# Mutating a nanobody against a MoaD/ThiS family protein

Target, a MoaD/ThiS family protein from Thermoplasmata: MIPRTGEMLNNTPASGGPESVKTMSEGGIPLKVNLPRQGREMTREMRPESLVSDLIMSLELPPDGVIVLCDGVPVPLDTPLSEIKGNTVDVIDVASGG

Starting nanobody, numbered sequentially rather than by an antibody scheme: QVQLVESGGGLVRPGGSLRLSCAASGSDFKLILNGWYRQAPGKQRELVARIFDNGKIDYADSVKGRFTISRDNAKNAVYLQMNSLKPEDTAVYYCNALYLDSRPNAYWGQGTQVTVSS

The predicted pose of the binder on its target:
Amino acid sequence: MIPRTGEMLNNTPASGGPESVKTMSEGGIPLKVNLPRQGREMTREMRPESLVSDLIMSLELPPDGVIVLCDGVPVPLDTPLSEIKGNTVDVIDVASGG
Amino acid sequence: QVQLVESGGGLVRPGGSLRLSCAASGSDFKLILNGWYRQAPGKQRELVARIFDNGKIDYADSVKGRFTISRDNAKNAVYLQMNSLKPEDTAVYYCNALYLDSRPNAYWGQGTQVTVSS
Repeated sequence: MIPRTGEMLNNTPASGGPESVKTMSEGGIPLKVNLPRQGREMTREMRPESLVSDLIMSLELPPDGVIVLCDGVPVPLDTPLSEIKGNTVDVIDVASGG
Repeated sequence: QVQLVESGGGLVRPGGSLRLSCAASGSDFKLILNGWYRQAPGKQRELVARIFDNGKIDYADSVKGRFTISRDNAKNAVYLQMNSLKPEDTAVYYCNALYLDSRPNAYWGQGTQVTVSS
């Protein structure tokens, strides 16, 4: 049995295999995250449907111990990251890290 | 509710100085930070400087070494000393304050025009 037509298309392993497409962050954008009290900044690639709280947990910060700002305006933690204009946030801890 | 009133804007030649003031009405809520933002015509609003409740200060790179933010807690006021002004500093400057009660709340002033021109 010798498959010929469509074998190259049926065999899509060159594109990283069948499992990779569903978990890729297509439409995901790098989010610039400033931690101004710590003088740090970093980039996180997050899916747009992720919440701000998911970002905070990925930073290993307590959600009830931070304020998140976008352009100086507080953003609720249950906000989807797709709604963040400018793709930049400031994460301010409200309990002194002292 | 908190009200913020800016003053001190104006027209100045390049290389000149201005001092902006922002007076806040009193509040029993915890102040987290004060900030100065600016917006030039056709541009997005940008952070210029902010000062946190613990005294930590954050400046935009474009103003470091030229601008100084300070706060007088007794007068409930925040200031922006602007030295070595350049034409690209021309903008409306807004002060803001972030307070925490059951939730964070940001308040903004009306803005004051700064124009740097020959």

All structures and binding outcomes here are computed, and none has been checked by experiment.

## Round 1

What does R50P do in the binder's CDR2?

Result: The variant is predicted to bind more weakly, so the starting design remains the baseline. Arg50 rests against target Pro36 and forms a salt bridge with target Asp90. Proline, short and uncharged, does neither. Binder Asp58 settles against Pro36, but binder Tyr37 loses its packing with target Asp71, and binder Leu98 with target Pro74.

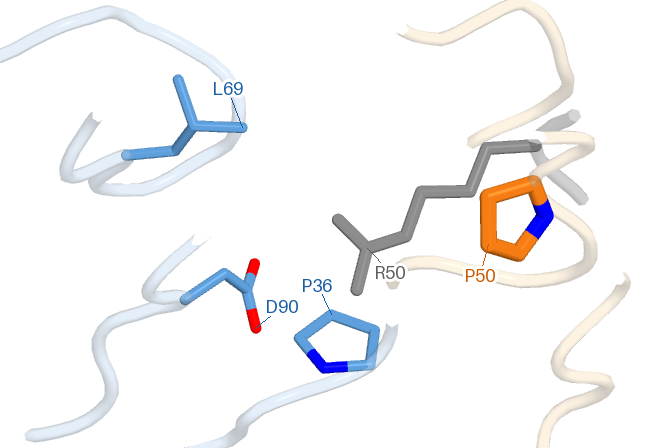
R50P near target Pro36, Leu69 and Asp90, with the old side chain gray, the new one orange and target residues blue. In every panel, a dashed line is a polar contact in that particular model; some don't hold up in repeat predictions, and the text doesn't count them.

## Round 2

How does D53S + L98I + N105Q + A106D, spanning CDR2 and CDR3, fare?

Result: It is expected to be a much weaker binder and is dropped. No reliable bound structure emerges. In the baseline, binder Asp53 pairs with target Arg37, Leu98 covers target Ile67, Leu69 and Pro74, and Ala106 and, faintly, Asn105 meet Pro74. Removing a salt bridge and putting a charge beside a nonpolar ring could both hurt.

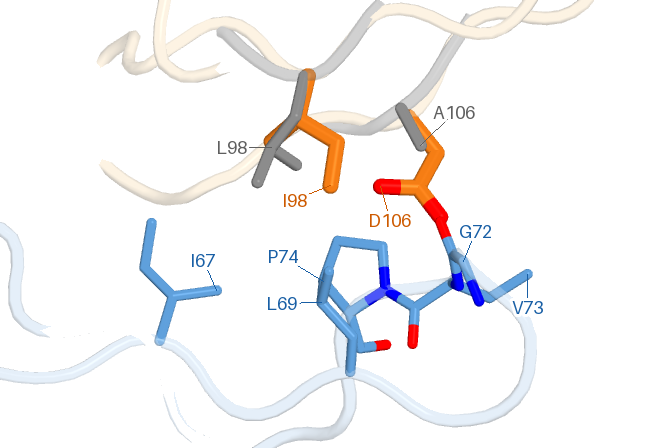
L98I and A106D near target Ile67, Leu69 and Pro74, with the variant overlaid on the earlier design's pose.

## Round 3

What happens with L33K in CDR1?

Result: A large loss is predicted, and the baseline stands. Leu33 only grazes target Leu69, yet with lysine the binder cannot be placed with confidence. Even a light contact may mark a nonpolar setting where a charge is costly.

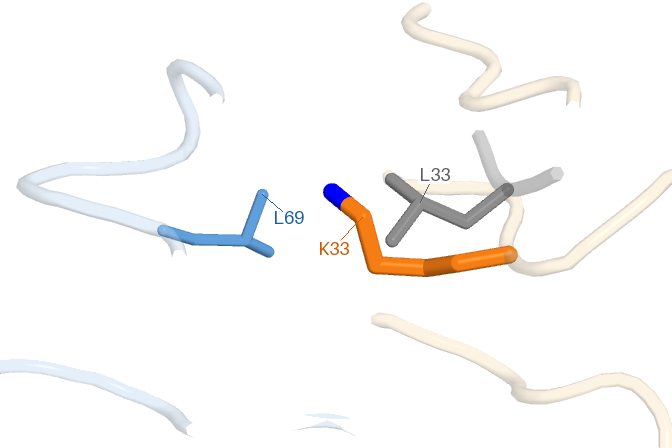
L33K beside target Leu69.

## Round 4

What comes of I32L + L33F + N54S + L100I, spread over all three CDRs?

Result: The set is computed to be unfavorable and is not kept. Phe33 reaches target Leu69 and Ile92, and position 100 shifts from target Val94 to Ile67. Leu32 gives up a light touch on Val94, as Ser54 does on target Arg37. Binder Leu98 also loses Ile67, and Ala106 loses target Pro74, so the new packing may come at the expense of the old.

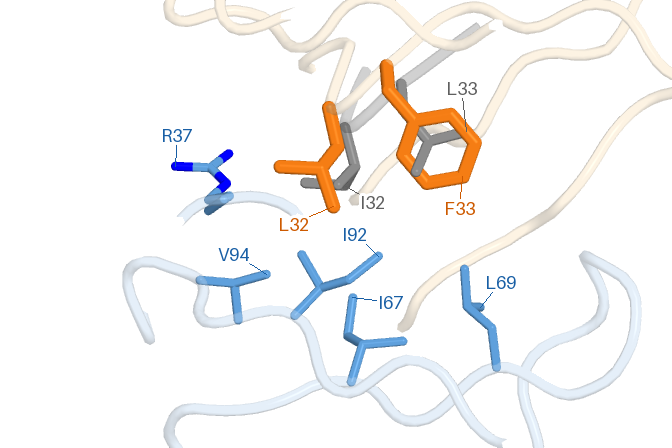
I32L and L33F among target Arg37, Ile67, Leu69, Ile92 and Val94.

## Round 5

What is the effect of L98Y in CDR3?

Result: The variant is predicted to bind far more weakly and is discarded. Leucine sits on the hydrophobic patch of target Ile67, Leu69 and Pro74, whereas tyrosine yields no dependable complex. Its rigid ring and polar hydroxyl may suit this patch poorly.

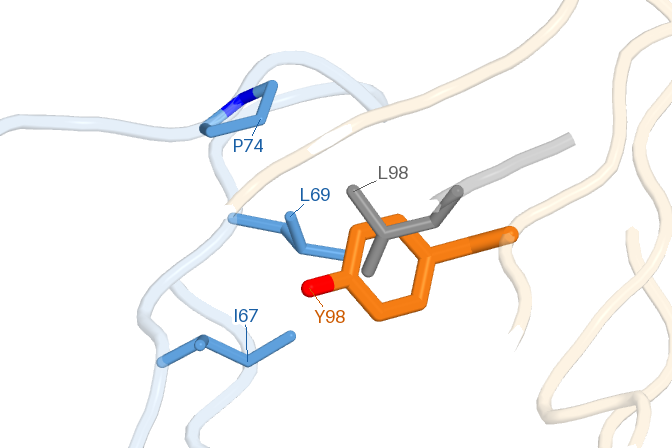
L98Y at target Ile67, Leu69 and Pro74.

## Round 6

And L98F, at the same position?

Result: This too is a large predicted loss, leaving the baseline unchanged. The binding mode again becomes uncertain. Phenylalanine has no hydroxyl, so shape or size probably matters here as well as polarity.

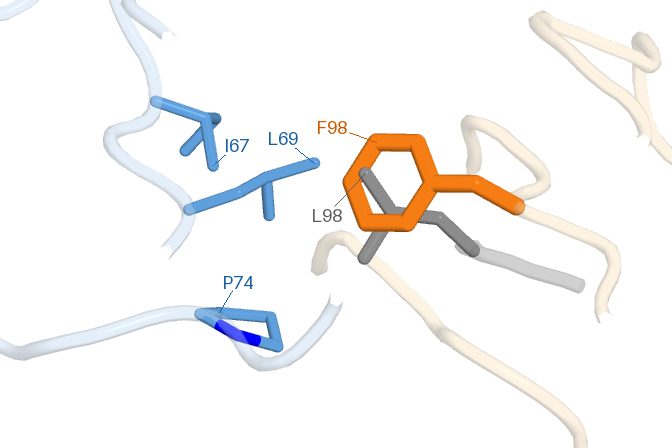
L98F at target Ile67, Leu69 and Pro74.

## Round 7

How does the three-loop combination L33V + N54Y + N96Y + L98I perform?

Result: A weaker binder is expected, and the set is dropped. Ile98 keeps target Leu69 and Pro74 but misses Ile67. Tyr54 lies against target Arg37 and hydrogen-bonds to its backbone, while binder Asp53 and Phe52 lose their hold on that arginine, perhaps a poor trade. Val33 and Tyr96 only brush target Ile92 and Gly72, respectively.

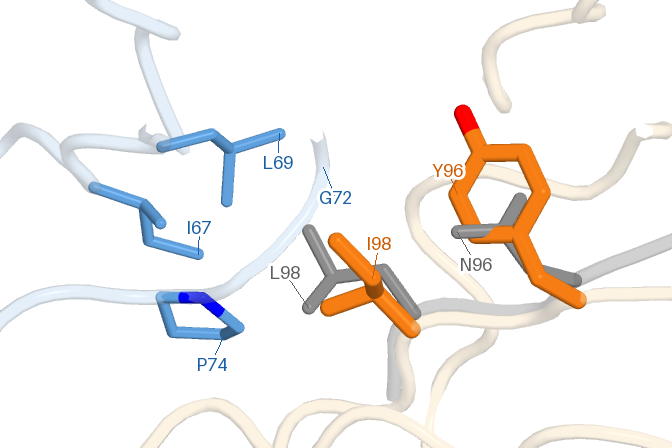
L98I and N96Y near target Ile67, Leu69, Gly72 and Pro74.

## Round 8

What follows from I32L + F52Y + L98E + P104G, again across all three CDRs?

Result: The combination is computed to be highly unfavorable and is set aside, with no trustworthy complex to inspect. Glutamate would bring a charge to the nonpolar patch under binder Leu98, and glycine removes the proline ring that meets target Ile67 and Pro74. Phe52, which lies against target Pro36, Arg37 and Ile92, changes too, so the cause cannot be isolated.

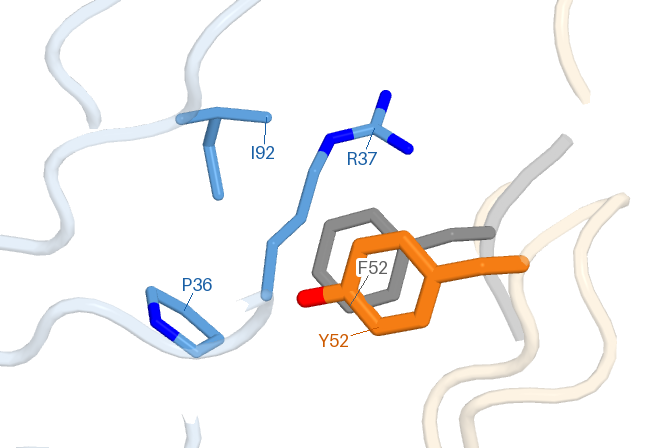
F52Y near target Pro36, Arg37 and Ile92, with the variant overlaid on the earlier design's pose.

## Round 9

What does L100W do in CDR3?

Result: Weaker binding is predicted, so leucine stays. Tryptophan keeps the contact with target Val94 and adds one with Ile67. The contacts do not explain the loss, and touching more of the target is no guarantee of a gain.

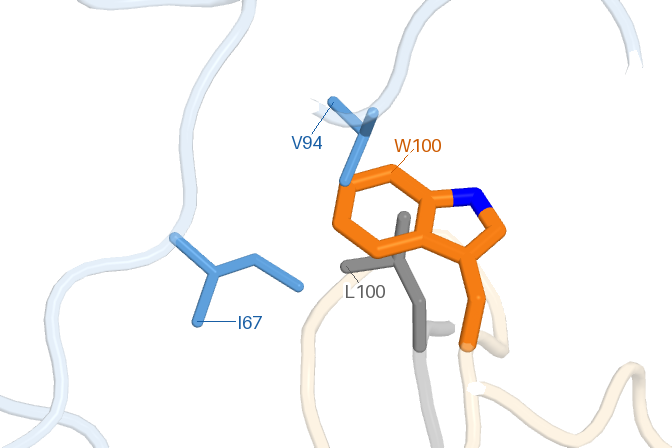
L100W beside target Ile67 and Val94.

## Round 10

How does I32V + F52E + D53Y + N105D fare across the three loops?

Result: A much weaker binder is expected, and the baseline holds. The model finds no convincing way to seat the variant. Likely contributors are the loss of binder Asp53's salt bridge with target Arg37 and a charge where Phe52 met nonpolar target Pro36 and Ile92.

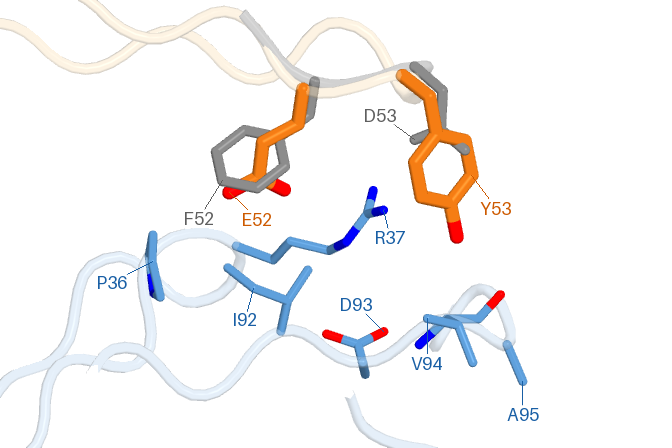
D53Y and F52E near target Pro36, Arg37 and Ile92, with the variant overlaid on the earlier design's pose.

## Round 11

What happens with K56I in CDR2?

Result: The variant is predicted to bind more tightly and becomes the baseline. Both lysine and isoleucine lie against target Arg37. Isoleucine plausibly keeps the nonpolar contact with the arginine's side chain while removing repulsion between like charges.

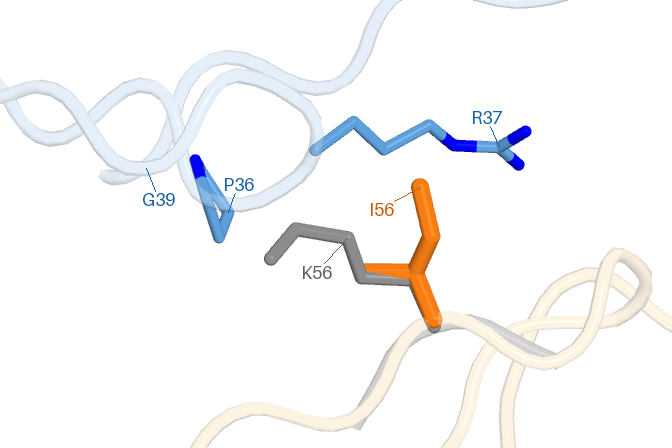
K56I beside target Pro36, Arg37 and Gly39.

## Round 12

What comes of K30R + F52Y + D58S + P104R, touching each CDR?

Result: A large loss is predicted, so the K56I baseline stays. Lys30 had no stable partner, and Arg30 now puts its positive charge near target Arg37. Tyr52 loses Arg37, Ser58 loses a faint contact with target Pro36, and Arg104 keeps target Ile67 but not Pro74. Binder Arg45, Arg50 and Leu98 also shed packing, suggesting a broadly loosened interface.

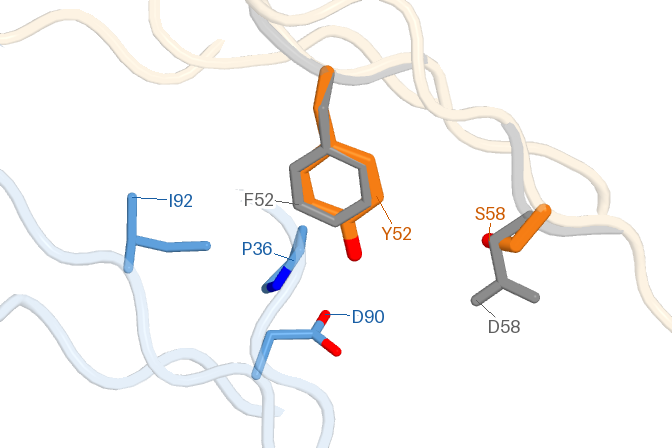
F52Y and D58S near target Pro36, Asp90 and Ile92, with the old binder overlaid on the new pose.

## Round 13

What is the effect of L98H in CDR3?

Result: It is computed to be strongly unfavorable and is not kept. No reliable complex forms in the model. Histidine's polar ring is probably a poor substitute for leucine against target Ile67, Leu69 and Pro74.

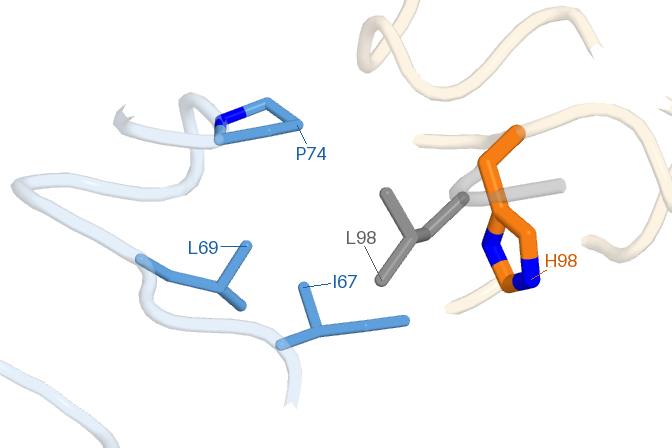
L98H at target Ile67, Leu69 and Pro74, with the variant overlaid on the earlier design's pose.

## Round 14

How does K30R + F52L + N54D + D58N, in CDR1 and CDR2, perform?

Result: It is expected to be a stronger binder and becomes the baseline, retaining K56I. Asp54 turns a faint contact with target Arg37 into a salt bridge. Asn58 rests on target Pro36 and hydrogen-bonds to its backbone. Leu52 keeps Pro36 and Arg37 but releases target Ile92. Arg30, unlike in round 12, hydrogen-bonds to the backbone of target Ala95. The added polar bonds may explain the gain, though no single mutation can be credited.

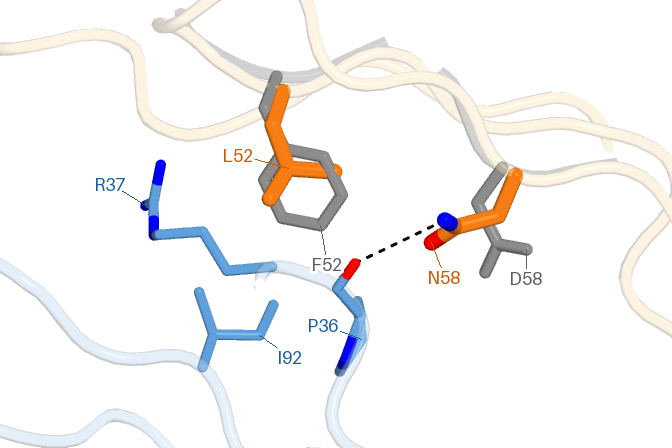
F52L and D58N near target Pro36, Arg37 and Ile92.

## Round 15

What follows from R30D + I32V + R50Q + L98D, across all three CDRs?

Result: The variant is predicted to bind far more weakly and is dropped. Its placement is uncertain. The mutations remove the arginines that bond to target Ala95 and Asp90, shorten Ile32, which now sits against target Ile67 and Val94, and put a charge at position 98. Any of these could contribute.

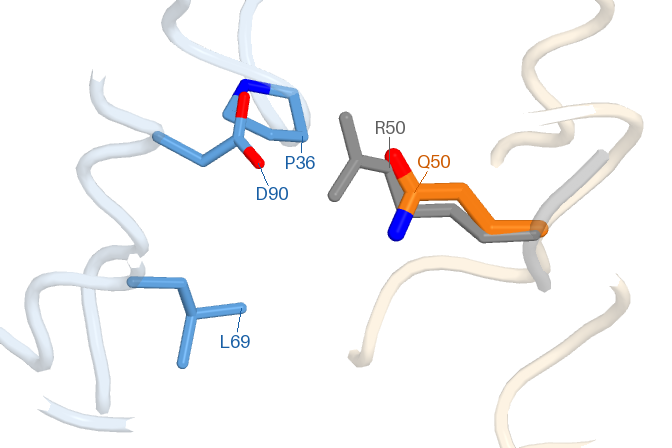
R50Q near target Pro36, Leu69 and Asp90, with the variant overlaid on the earlier design's pose.

## Round 16

What does L98F do in CDR3 of the current baseline?

Result: It is a predicted loss, milder than in round 6, and leucine stays. This time Phe98 reaches target Ile67, Leu69 and Pro74, but binder Pro104 loses Ile67. The ring can apparently be accommodated here, perhaps by crowding its neighbor.

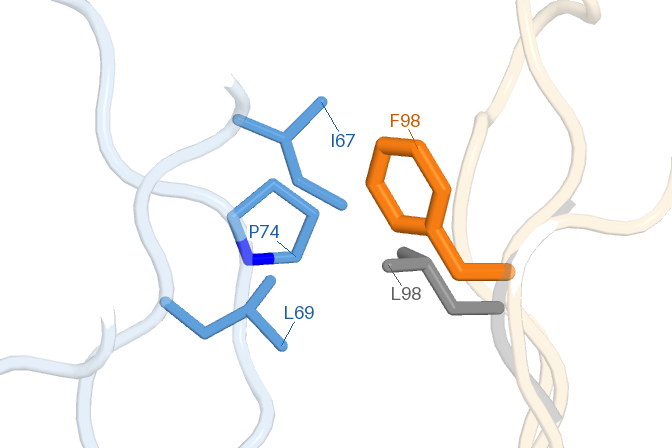
L98F against target Ile67, Leu69 and Pro74.

## Round 17

How does R50P + L52Y + D54Y + L100N fare in CDR2 and CDR3?

Result: The set is computed to be highly unfavorable and is discarded, with no credible bound structure. It removes binder Arg50's salt bridge to target Asp90 and Asp54's to target Arg37, which probably matters. It also replaces Leu52 beside target Pro36 and Leu100, which by now only skims target Ile67.

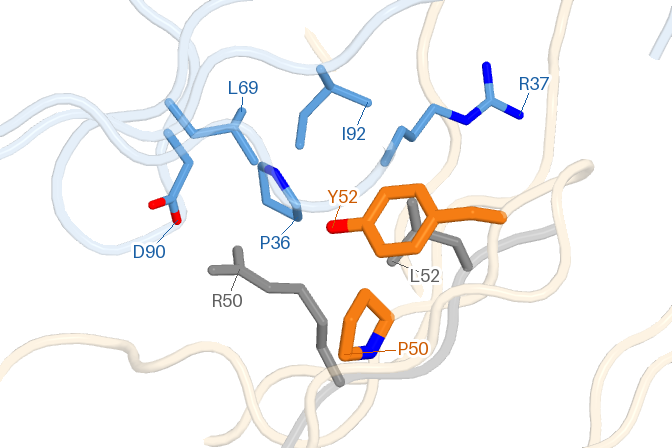
L52Y and R50P near target Pro36, Arg37, Leu69, Asp90 and Ile92.

## The final design

The best design is the round 14 baseline, K30R + F52L + N54D + K56I + D58N. It is predicted to bind much more tightly than the start, with a confidently modelled interface.

Final sequence: QVQLVESGGGLVRPGGSLRLSCAASGSDFRLILNGWYRQAPGKQRELVARILDDGIINYADSVKGRFTISRDNAKNAVYLQMNSLKPEDTAVYYCNALYLDSRPNAYWGQGTQVTVSS

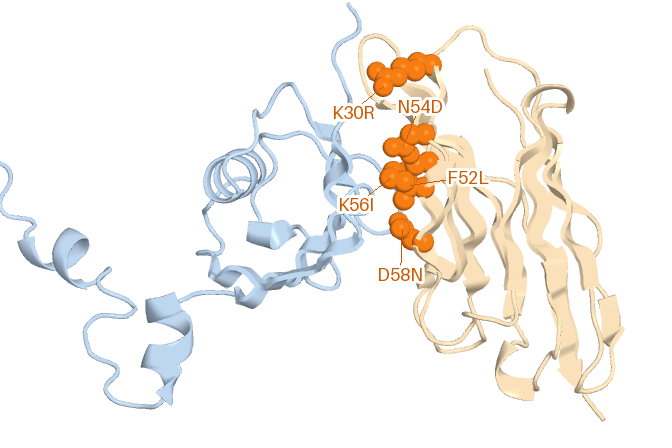
The final complex, with the target pale blue, the binder pale orange and side chains that differ from the start as orange spheres.

## What does this target want from a binder?

The predictions favor nonpolar side chains over target Ile67, Leu69 and Pro74, supplied by binder Leu98, Pro104 and Ala106, with Ile32 spanning Ile67 and Val94. Leucine is preferred at 98: tyrosine, phenylalanine and histidine each give a predicted loss alone, as does every combination with isoleucine or an acid there.

Around target Pro36 and Arg37, they favor acidic Asp53 and Asp54, aliphatic Leu52 and Ile56, and Asn58 as a backbone hydrogen-bond partner. Of these choices, only Ile56 shows a predicted gain on its own.

Binder arginines serve elsewhere: Arg50 pairs with target Asp90, Arg45 with target Asp71, and Arg30 reaches the backbone of target Ala95. Framework Tyr37 and Trp108, never mutated, cover target Gly72.

The predictions argue against positive charge close to target Arg37, lysine at binder position 33, proline at 50, and larger rings at 98 or 100.